User: What chemical problem does a binder face on this HTH MarR-type domain-containing protein from Bacillales?

Target: MQQTSIFKLIHAIEFMNNENIKRFTKAFPYPLGISPILVLGELQTKGPQKQVELAETVGYTKGAMTSIASKLVNLGLVERLYDENDHRTIRLNITAEGEKALIIAHEIGKKVFMELFEVLSEEEINQYLRIQEKLVNGIQSRK

Starting minibinder, 65 residues: SNYAALWRLFLLQYAFLRALRDVLEEAEENGDESPEEVEKKIRKALENFLKRVRELFEEVRKAEQ

Modelled complex:
Amino acid sequence: MQQTSIFKLIHAIEFMNNENIKRFTKAFPYPLGISPILVLGELQTKGPQKQVELAETVGYTKGAMTSIASKLVNLGLVERLYDENDHRTIRLNITAEGEKALIIAHEIGKKVFMELFEVLSEEEINQYLRIQEKLVNGIQSRK
Amino acid sequence: SNYAALWRLFLLQYAFLRALRDVLEEAEENGDESPEEVEKKIRKALENFLKRVRELFEEVRKAEQ
């Protein structure tokens, strides 16, 4: 266990992630974790989609997506639509309450990051984003 | 804003890690999956993650103008 700088970085990332989740969950008025927020965002951006298509797009398993969809429908944030020509075909669609929840989620998420990153200058925040982009680009170029 | 970008990046990272966890838990429950099948699911999750992160940074670069 002698890779002290990389392990310190990993530990700091884990700490920041846990702090983000804790603060977000405390402030968010819907009984939802993080995963359903991406589903809402995808529906807002691309409109109604089959549950299978949505799962593939966001990268969730079918079981995970079924659970998320049922919860979002139960909360009135998503509705099920059926095809006029095939009543067995069901699409998920974001509701007006779902759009409101998504706006609130993004505002709270932004605020949590403003609080957690308060000690950094705007320049340091920009540098942090550039480092993240550099890492991602490095992975892509090695595919 | 850059705080909004940090939040969106966190959402994508969290979703990717949950997707990986779901793939691995499903493989444990379904003992018949080969390592190759698990690897394909992991690779698909990574590809989706990288695509969405690239799109985010393209948006950030446009907003900097």
């Amino acid at each position: 266990m002698q890779q002290t700088s990389i392990f310190k970085l990993i530990h700091a990332i884990e700490f920041m992630n846990n702090e983000n989740i804790k603060r977000f969950t405390k402030a968010f008025p819907y009984p939802l974790g993080i995963s359903p927020i991406l589903v809402l965002g995808e529906l807002q951006t691309k409109g109604p989609q089959k549950q299978v298509e949505l799962a593939e797009t966001v990268g969730y398993t079918k079981g995970a997506m079924t659970s998320i969809a049922s919860k979002l429908v139960n909360l009135g944030l998503v509705e099920r639509l059926y095809d006029e020509n095939d009543h067995r075909t069901i699409r998920l669609n974001i509701t007006a309450e779902g759009e409101k929840a998504l706006i609130i989620a993004h505002e709270i998420g932004k605020k949590v990051f403003m609080e957690l990153f308060e000690v950094l200058s705007e320049e340091e925040i920009n540098q942090y984003l550039r480092i993240q982009e550099k890492l991602v680009n490095g992975i892509q170029s090695r595919k | 804003s850059n705080y909004a970008a940090l939040w969106r990046l966190f959402l994508l990272q969290y979703a990717f890690l949950r997707a990986l966890r779901d793939v691995l838990e499903e493989a444990e429950e379904n003992g018949d999956e080969s390592p190759e099948e698990v690897e394909k699911k992991i690779r698909k999750a990574l590809e989706n993650f990288l695509k969405r992160v690239r799109e985010l940074f393209e948006e950030v670069r446009k907003a900097e103008q």

Model: The site is mostly helical and mixes nonpolar side chains with polar and charged ones, so the binder's two helices must cover greasy surface without leaving buried polar groups unpaired. All structures and binding outcomes here are computational estimates, not measurements.

User: Sort N2Q/L11V/R52M into one of three bins: stronger binder, weaker binder, or no change.

Model: Stronger binder, by prediction, so it becomes the reference, the design that new mutations are made on and compared with. Binder Gln2 keeps a hydrogen bond to target Asn126 and leaves Leu129 for Ile125 and Glu122, bonding to the latter's backbone. Binder Val11 loses target Ile37, while binder Met52 trades a salt bridge with target Glu42 for contact with Leu38, Glu42 and Val58. Longer reach and added nonpolar contact may help, but this round cannot separate them.

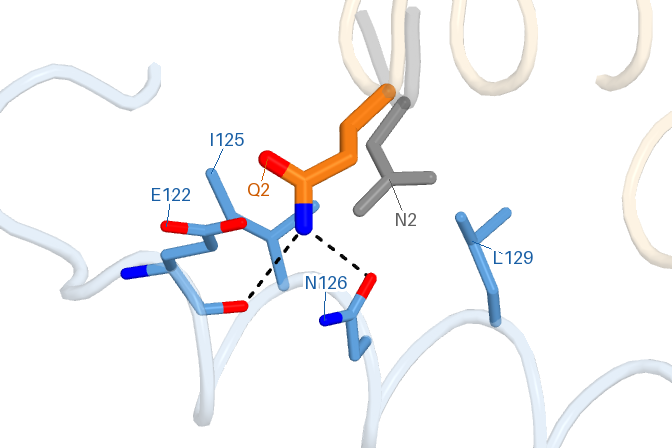
N2Q is shown near target Glu122, Ile125, Asn126 and Leu129, with the old side chain gray, the new one orange and target residues blue. Dashes in these pictures mark polar contacts in a single prediction; the discussion ignores those that don't recur across predictions.

User: Is binding worse or better with A5T/F10L?

Model: Neither; predicted binding is about unchanged, and the reference stays. Binder Thr5 meets target Leu129 as alanine does. Binder Leu10 keeps target Asn17, Asn20 and Phe113 but loses Ile21 and Ile34, a loss apparently tolerated in this pairing.

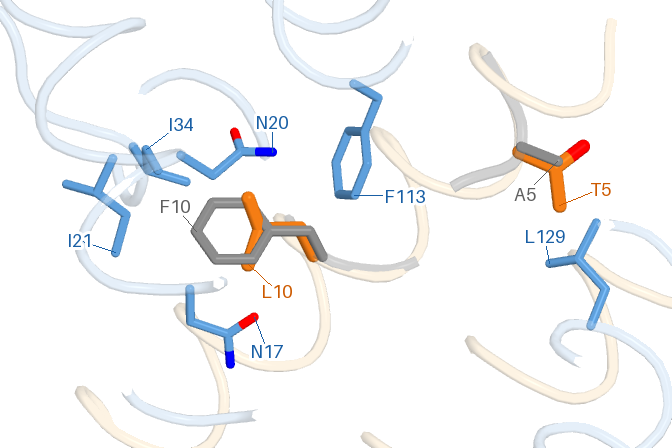
F10L and A5T are shown with target Asn17, Asn20, Ile21, Ile34, Phe113 and Leu129.

User: Suppose A19V/L50I goes in. What happens to binding?

Model: Modelled binding stays put, so neither is kept. Binder Val19 adds target Gly59 to its Tyr60 loop contact, and binder Ile50 meets target Val136, Ile139 and Gln140, just as leucine does. Losses elsewhere, including the bond to the target's Glu122 backbone, may offset any gain.

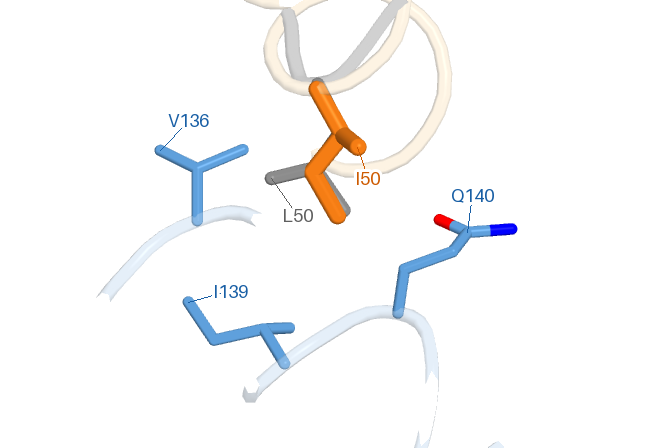
L50I is shown with target Val136, Ile139 and Gln140.

User: Which bin fits F10W/F57H: stronger, weaker, or no change?

Model: Much weaker in the prediction, and the pair is dropped. In the reference, binder Phe10 sits among target Asn17, Asn20, Ile21, Ile34 and Phe113, and binder Phe57 lies against target Leu129, Gln132 and Glu133. The mutant cannot be placed reliably, so crowding by tryptophan and poorer burial of histidine are only guesses.

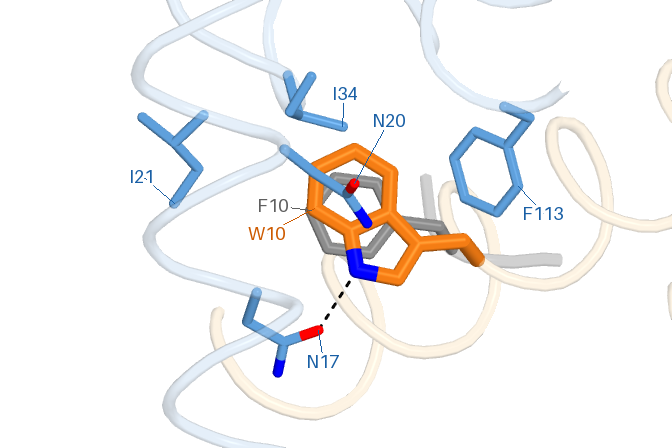
F10W is shown with target Asn17, Asn20, Ile21, Ile34 and Phe113.

User: Is binding worse or better with R18E/D22Y?

Model: Better, as computed, and this becomes the reference. On the binder's first helix, Arg18 only grazes target Ser35, whereas Glu18 hydrogen-bonds to that serine's side chain and backbone. Binder Tyr22 keeps aspartate's contact with target Ala64, adds Tyr60 and also bonds to Ser35. The benefit could come from the ring's broader surface, the new bonds, or both.

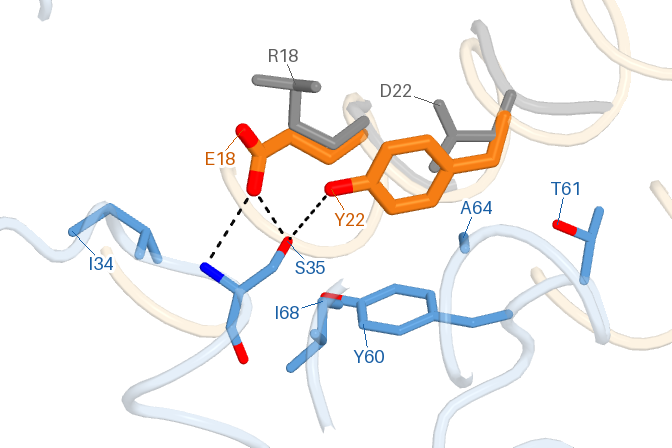
D22Y and R18E are shown with target Ser35, Tyr60 and Ala64.

User: What happens to binding if E18K/N48Q is introduced?

Model: It is expected to stay put, and the reference holds. Binder Lys18 gives up the bonds to target Ser35, and binder Gln48 loses those to the backbone of target Glu56 and Thr57. These bonds may be worth little, since water competes for polar groups, or a new one from binder Arg54 to target Gln140 may compensate.

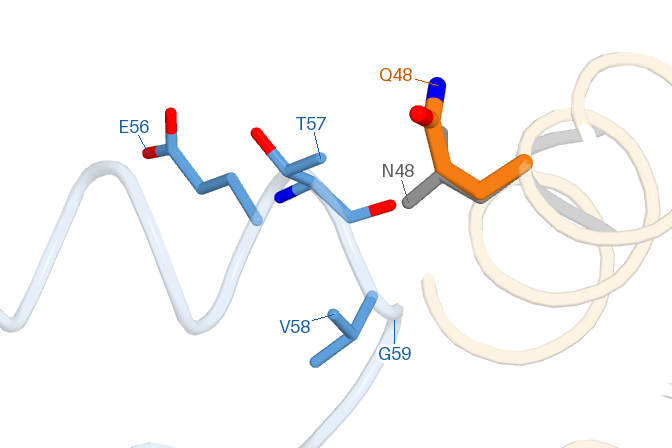
N48Q is shown with target Glu56, Thr57, Val58 and Gly59.

User: Sort A19G/N48A: stronger, weaker, or no change?

Model: A stronger predicted binder, and the new reference. Binder Gly19 nearly loses touch with target Tyr60, which now hydrogen-bonds to the backbone of binder Ala15. Binder Ala48 exchanges bonds to the backbone of target Glu56 and Thr57 for nonpolar contact with Val58. Smaller side chains may let the helices settle more snugly, though neither mutation is tested alone.

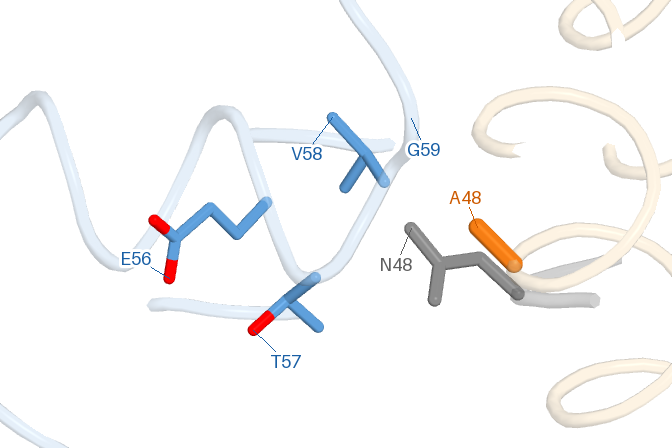
N48A is shown with target Glu56, Thr57, Val58 and Gly59.

User: Does A4E/L50Q make binding worse or better?

Model: Neither, in the model, so the reference stands. Binder Glu4, like alanine, only brushes target Lys110, forming no salt bridge despite the opposite charge. Binder Gln50 swaps contact with target Gln140 for a bond to the Val136 backbone, seemingly an even trade.

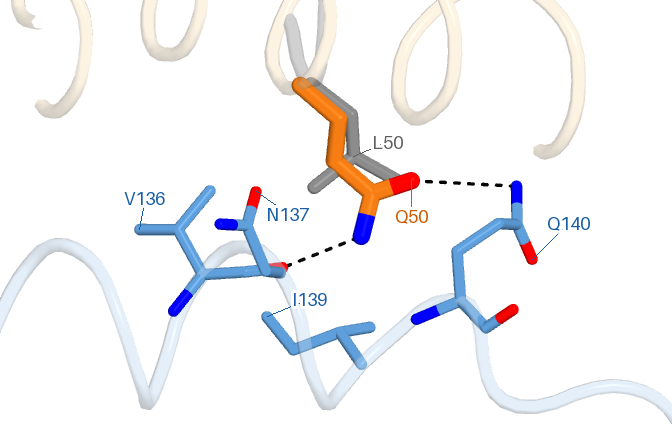
L50Q is shown with target Val136, Asn137, Ile139 and Gln140.

User: Suppose Y22F/L50I goes in. What happens?

Model: Predicted binding holds level, and the pair is not kept. Binder Phe22 cannot hydrogen-bond to target Ser35 but still rests against Tyr60 and Ala64. Binder Ile50 shifts from target Gln140 to Val136 and Ile139. Unless that shift masks a loss, the ring at binder position 22 seems to matter more than its hydroxyl.

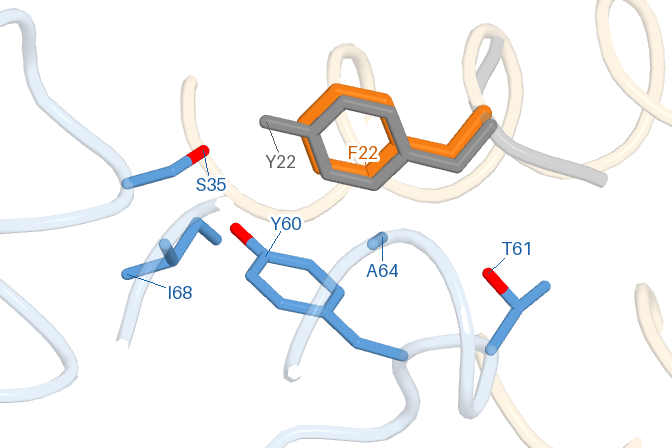
Y22F is shown with target Ser35, Tyr60 and Ala64.

User: Where does Y3K/E18R fall: stronger, weaker, or no change?

Model: Far weaker, as modelled, and it is discarded. Binder Lys3 keeps target Met114 and Ile125 but loses Phe113, and binder Arg18 loses the bonds to target Ser35. Those bonds also vanish in the E18K round without evident cost, so the likelier cause is a charge replacing binder Tyr3 on a nonpolar patch.

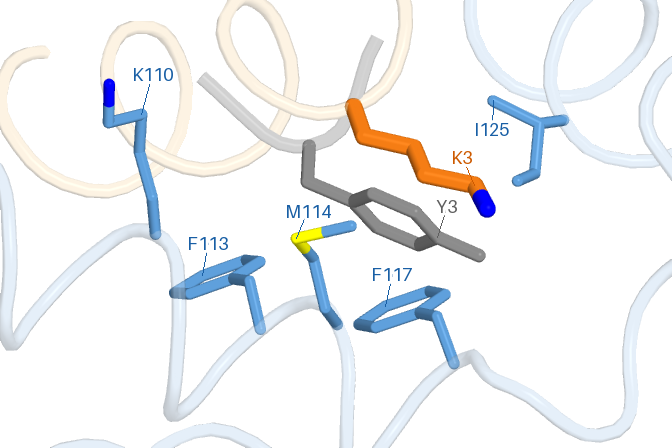
Y3K is shown with target Phe113, Met114 and Ile125.

User: Is binding worse or better with Q2N/Y22D?

Model: Worse, by prediction, so the reference is retained. Both mutations restore starting residues. Binder Asn2 still bonds to target Asn126 but leaves Glu122 and Ile125 for Leu129, while binder Asp22 keeps target Ala64 and loses Ser35 and Tyr60. Either retreat could account for the decline.

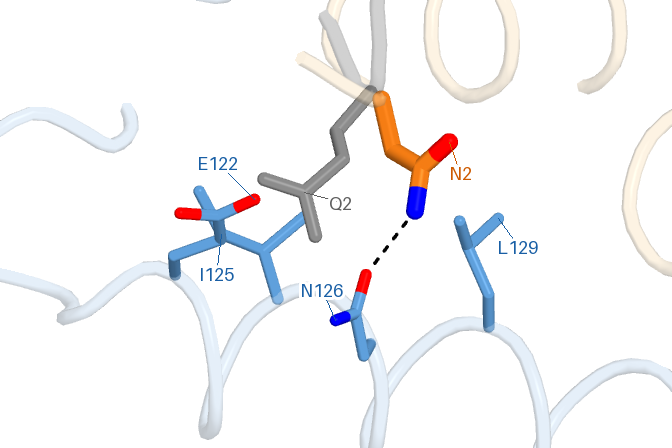
Q2N is shown with target Glu122, Ile125, Asn126 and Leu129.

User: What happens to binding with Y3H/E26K?

Model: Computed binding decreases sharply, and both are dropped. Binder His3 loses target Phe113, Met114 and Ile125 and merely skims Lys110. Binder Lys26 loses glutamate's hydrogen bond to target Thr61 and finds no lasting partner. A smaller, more polar ring probably suits the nonpolar patch poorly, though both mutations may contribute.

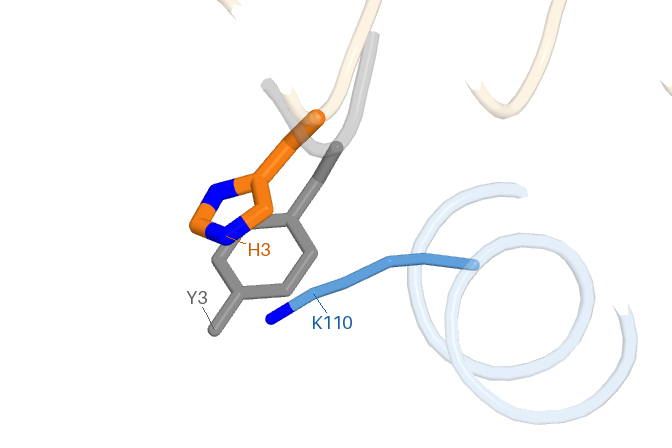
Y3H is shown with target Lys110, with the old binder overlaid on the new pose.

User: Sort Q2R/W7Y: stronger, weaker, or no change?

Model: No real change is predicted, and the reference stays. Binder Arg2 forms a salt bridge with target Glu122 and keeps the Asn126 bond. Binder Tyr7 loses target Ile34 and the hydrogen bond to His106, but gains Ala105 and still sits among Phe24, His106, Gly109 and Phe113. Another large aromatic apparently serves here, at least alongside the arginine.

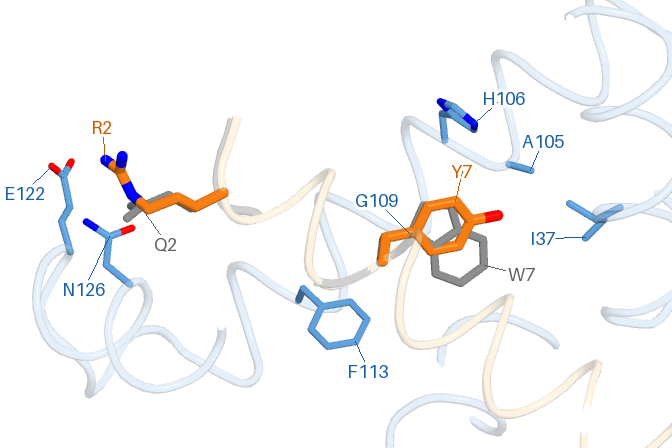
W7Y and Q2R are shown with target Ala105, His106, Gly109, Phe113, Glu122 and Asn126.

User: Is binding worse or better with Y3Q/W7N?

Model: Much worse in the model, so neither carries forward. Binder Gln3 retains only target Ile125, and binder Asn7 only target Phe113, which binder Leu6 no longer reaches. Small polar amides presumably cannot cover the hydrophobic surface that the rings bury.

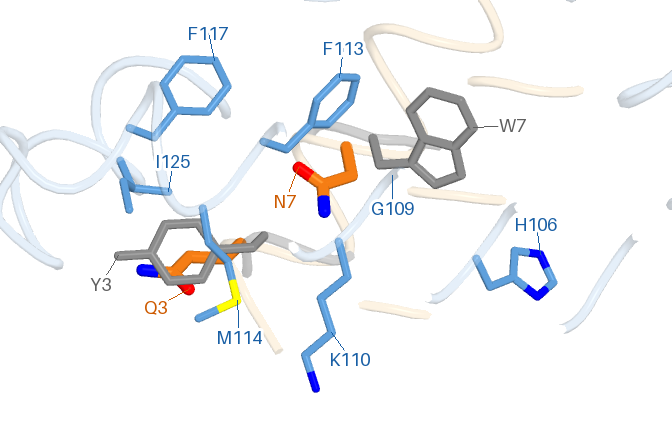
W7N and Y3Q are shown with target His106, Gly109, Phe113, Met114 and Ile125.

User: Suppose L9Y/V23R is introduced. What happens to binding?

Model: It is predicted to fall steeply, and the reference holds. Binder Tyr9 adds a hydrogen bond to leucine's contact with target Gln132, and binder Arg23 meets target Thr61 more fully than valine does. However, binder Gln13 loses its bond to target Gln132, and binder Glu18 and Tyr22 lose bonds to target Ser35. The added bulk may disturb its neighbours' fit.

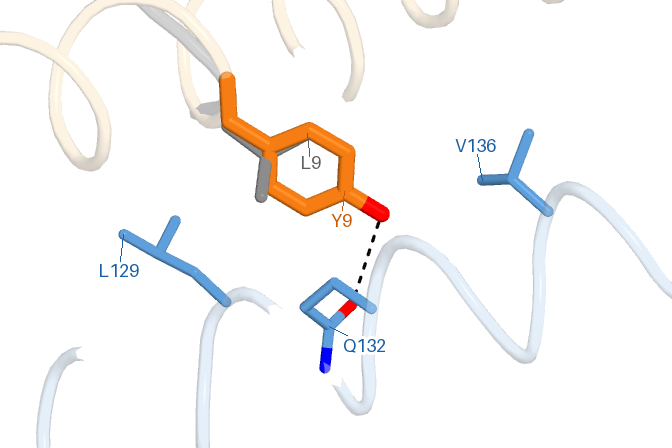
L9Y is shown with target Leu129, Gln132 and Val136.

User: Which bin takes Y3F/L6D: stronger, weaker, or no change?

Model: A far weaker binder is expected, and the pair is set aside. Binder Phe3 keeps tyrosine's partners, whereas binder Asp6 loses target Phe117, Ile125 and Tyr128, keeping Phe113 and Leu129. That points to the aspartate, since stripping water from a carboxylate among nonpolar side chains is costly.

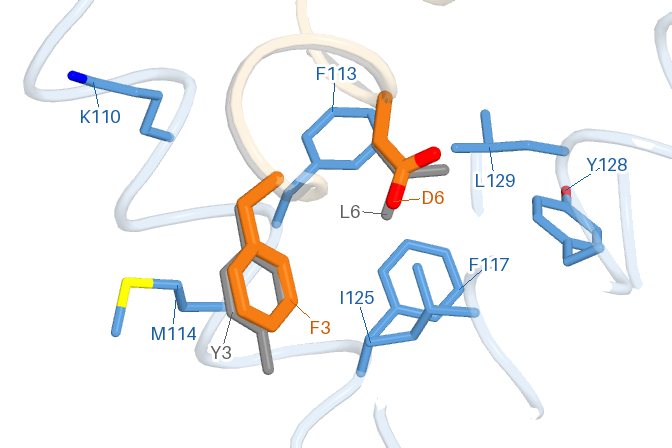
Y3F and L6D are shown with target Phe113, Met114, Phe117, Ile125, Tyr128 and Leu129.

User: Is binding worse or better with A15S/E64M?

Model: Neither; it is computed to be about the same, and the reference stays. Binder Ser15 keeps alanine's contacts and adds a side-chain bond to target Tyr60. Binder Met64 reaches target Asn126, where glutamate has no stable partner. The contacts do not explain why these additions bring no gain.

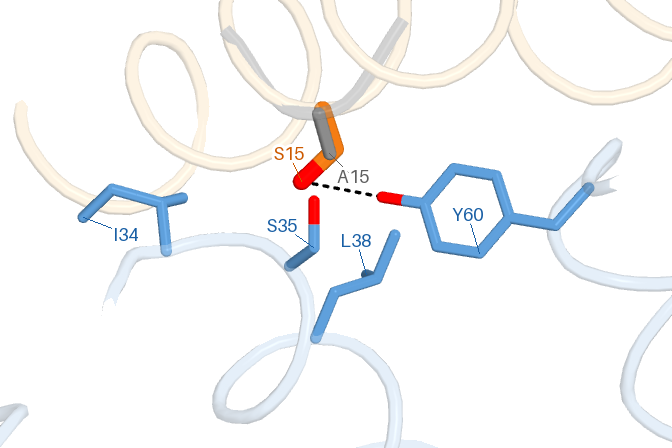
A15S is shown with target Ile34, Ser35, Leu38 and Tyr60.

User: Which design is best overall?

Model: The one carrying N2Q/L11V/R18E/A19G/D22Y/N48A/R52M. It is predicted to bind far better than the start, and its interface is modelled with confidence.

Its sequence: SQYAALWRLFVLQYAFLEGLRYVLEEAEENGDESPEEVEKKIRKALEAFLKMVRELFEEVRKAEQ

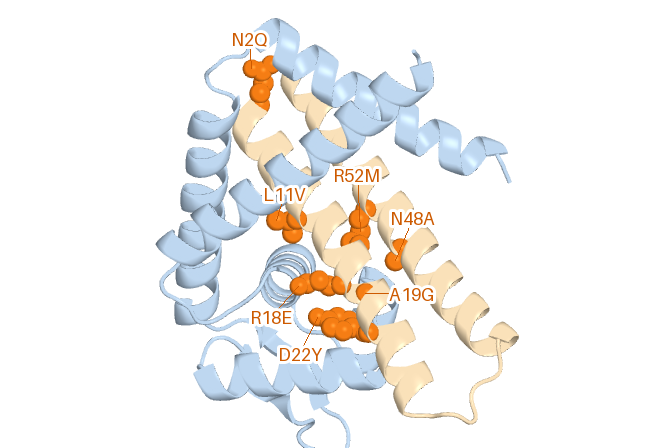
The final complex is shown with the target pale blue, the binder pale orange and side chains that differ from the start as orange spheres.

User: What does this target want from a binder?

Model: The predictions favor a hydrophobic face on the binder's first helix, with Tyr3, Leu6, Trp7 and Phe10 gathered around target Phe113. That suggests large aromatics at binder positions 3 and 7, an aliphatic side chain at 6, and phenylalanine or leucine at 10. On the second helix, binder Phe57 covers target Leu129.

Around this core, the favored binders have a long polar side chain at position 2, a ring at 22 against target Tyr60, small residues at binder positions 19 and 48, and methionine at 52 near target Leu38 and Val58. Each preference is inferred from mutations made in combination.

The predictions argue against charged or small polar replacements in the cluster of binder positions 3, 6 and 7, and against the pairs F10W/F57H and L9Y/V23R. They favor preserving the fit of the nonpolar core over collecting extra hydrogen bonds at its edges.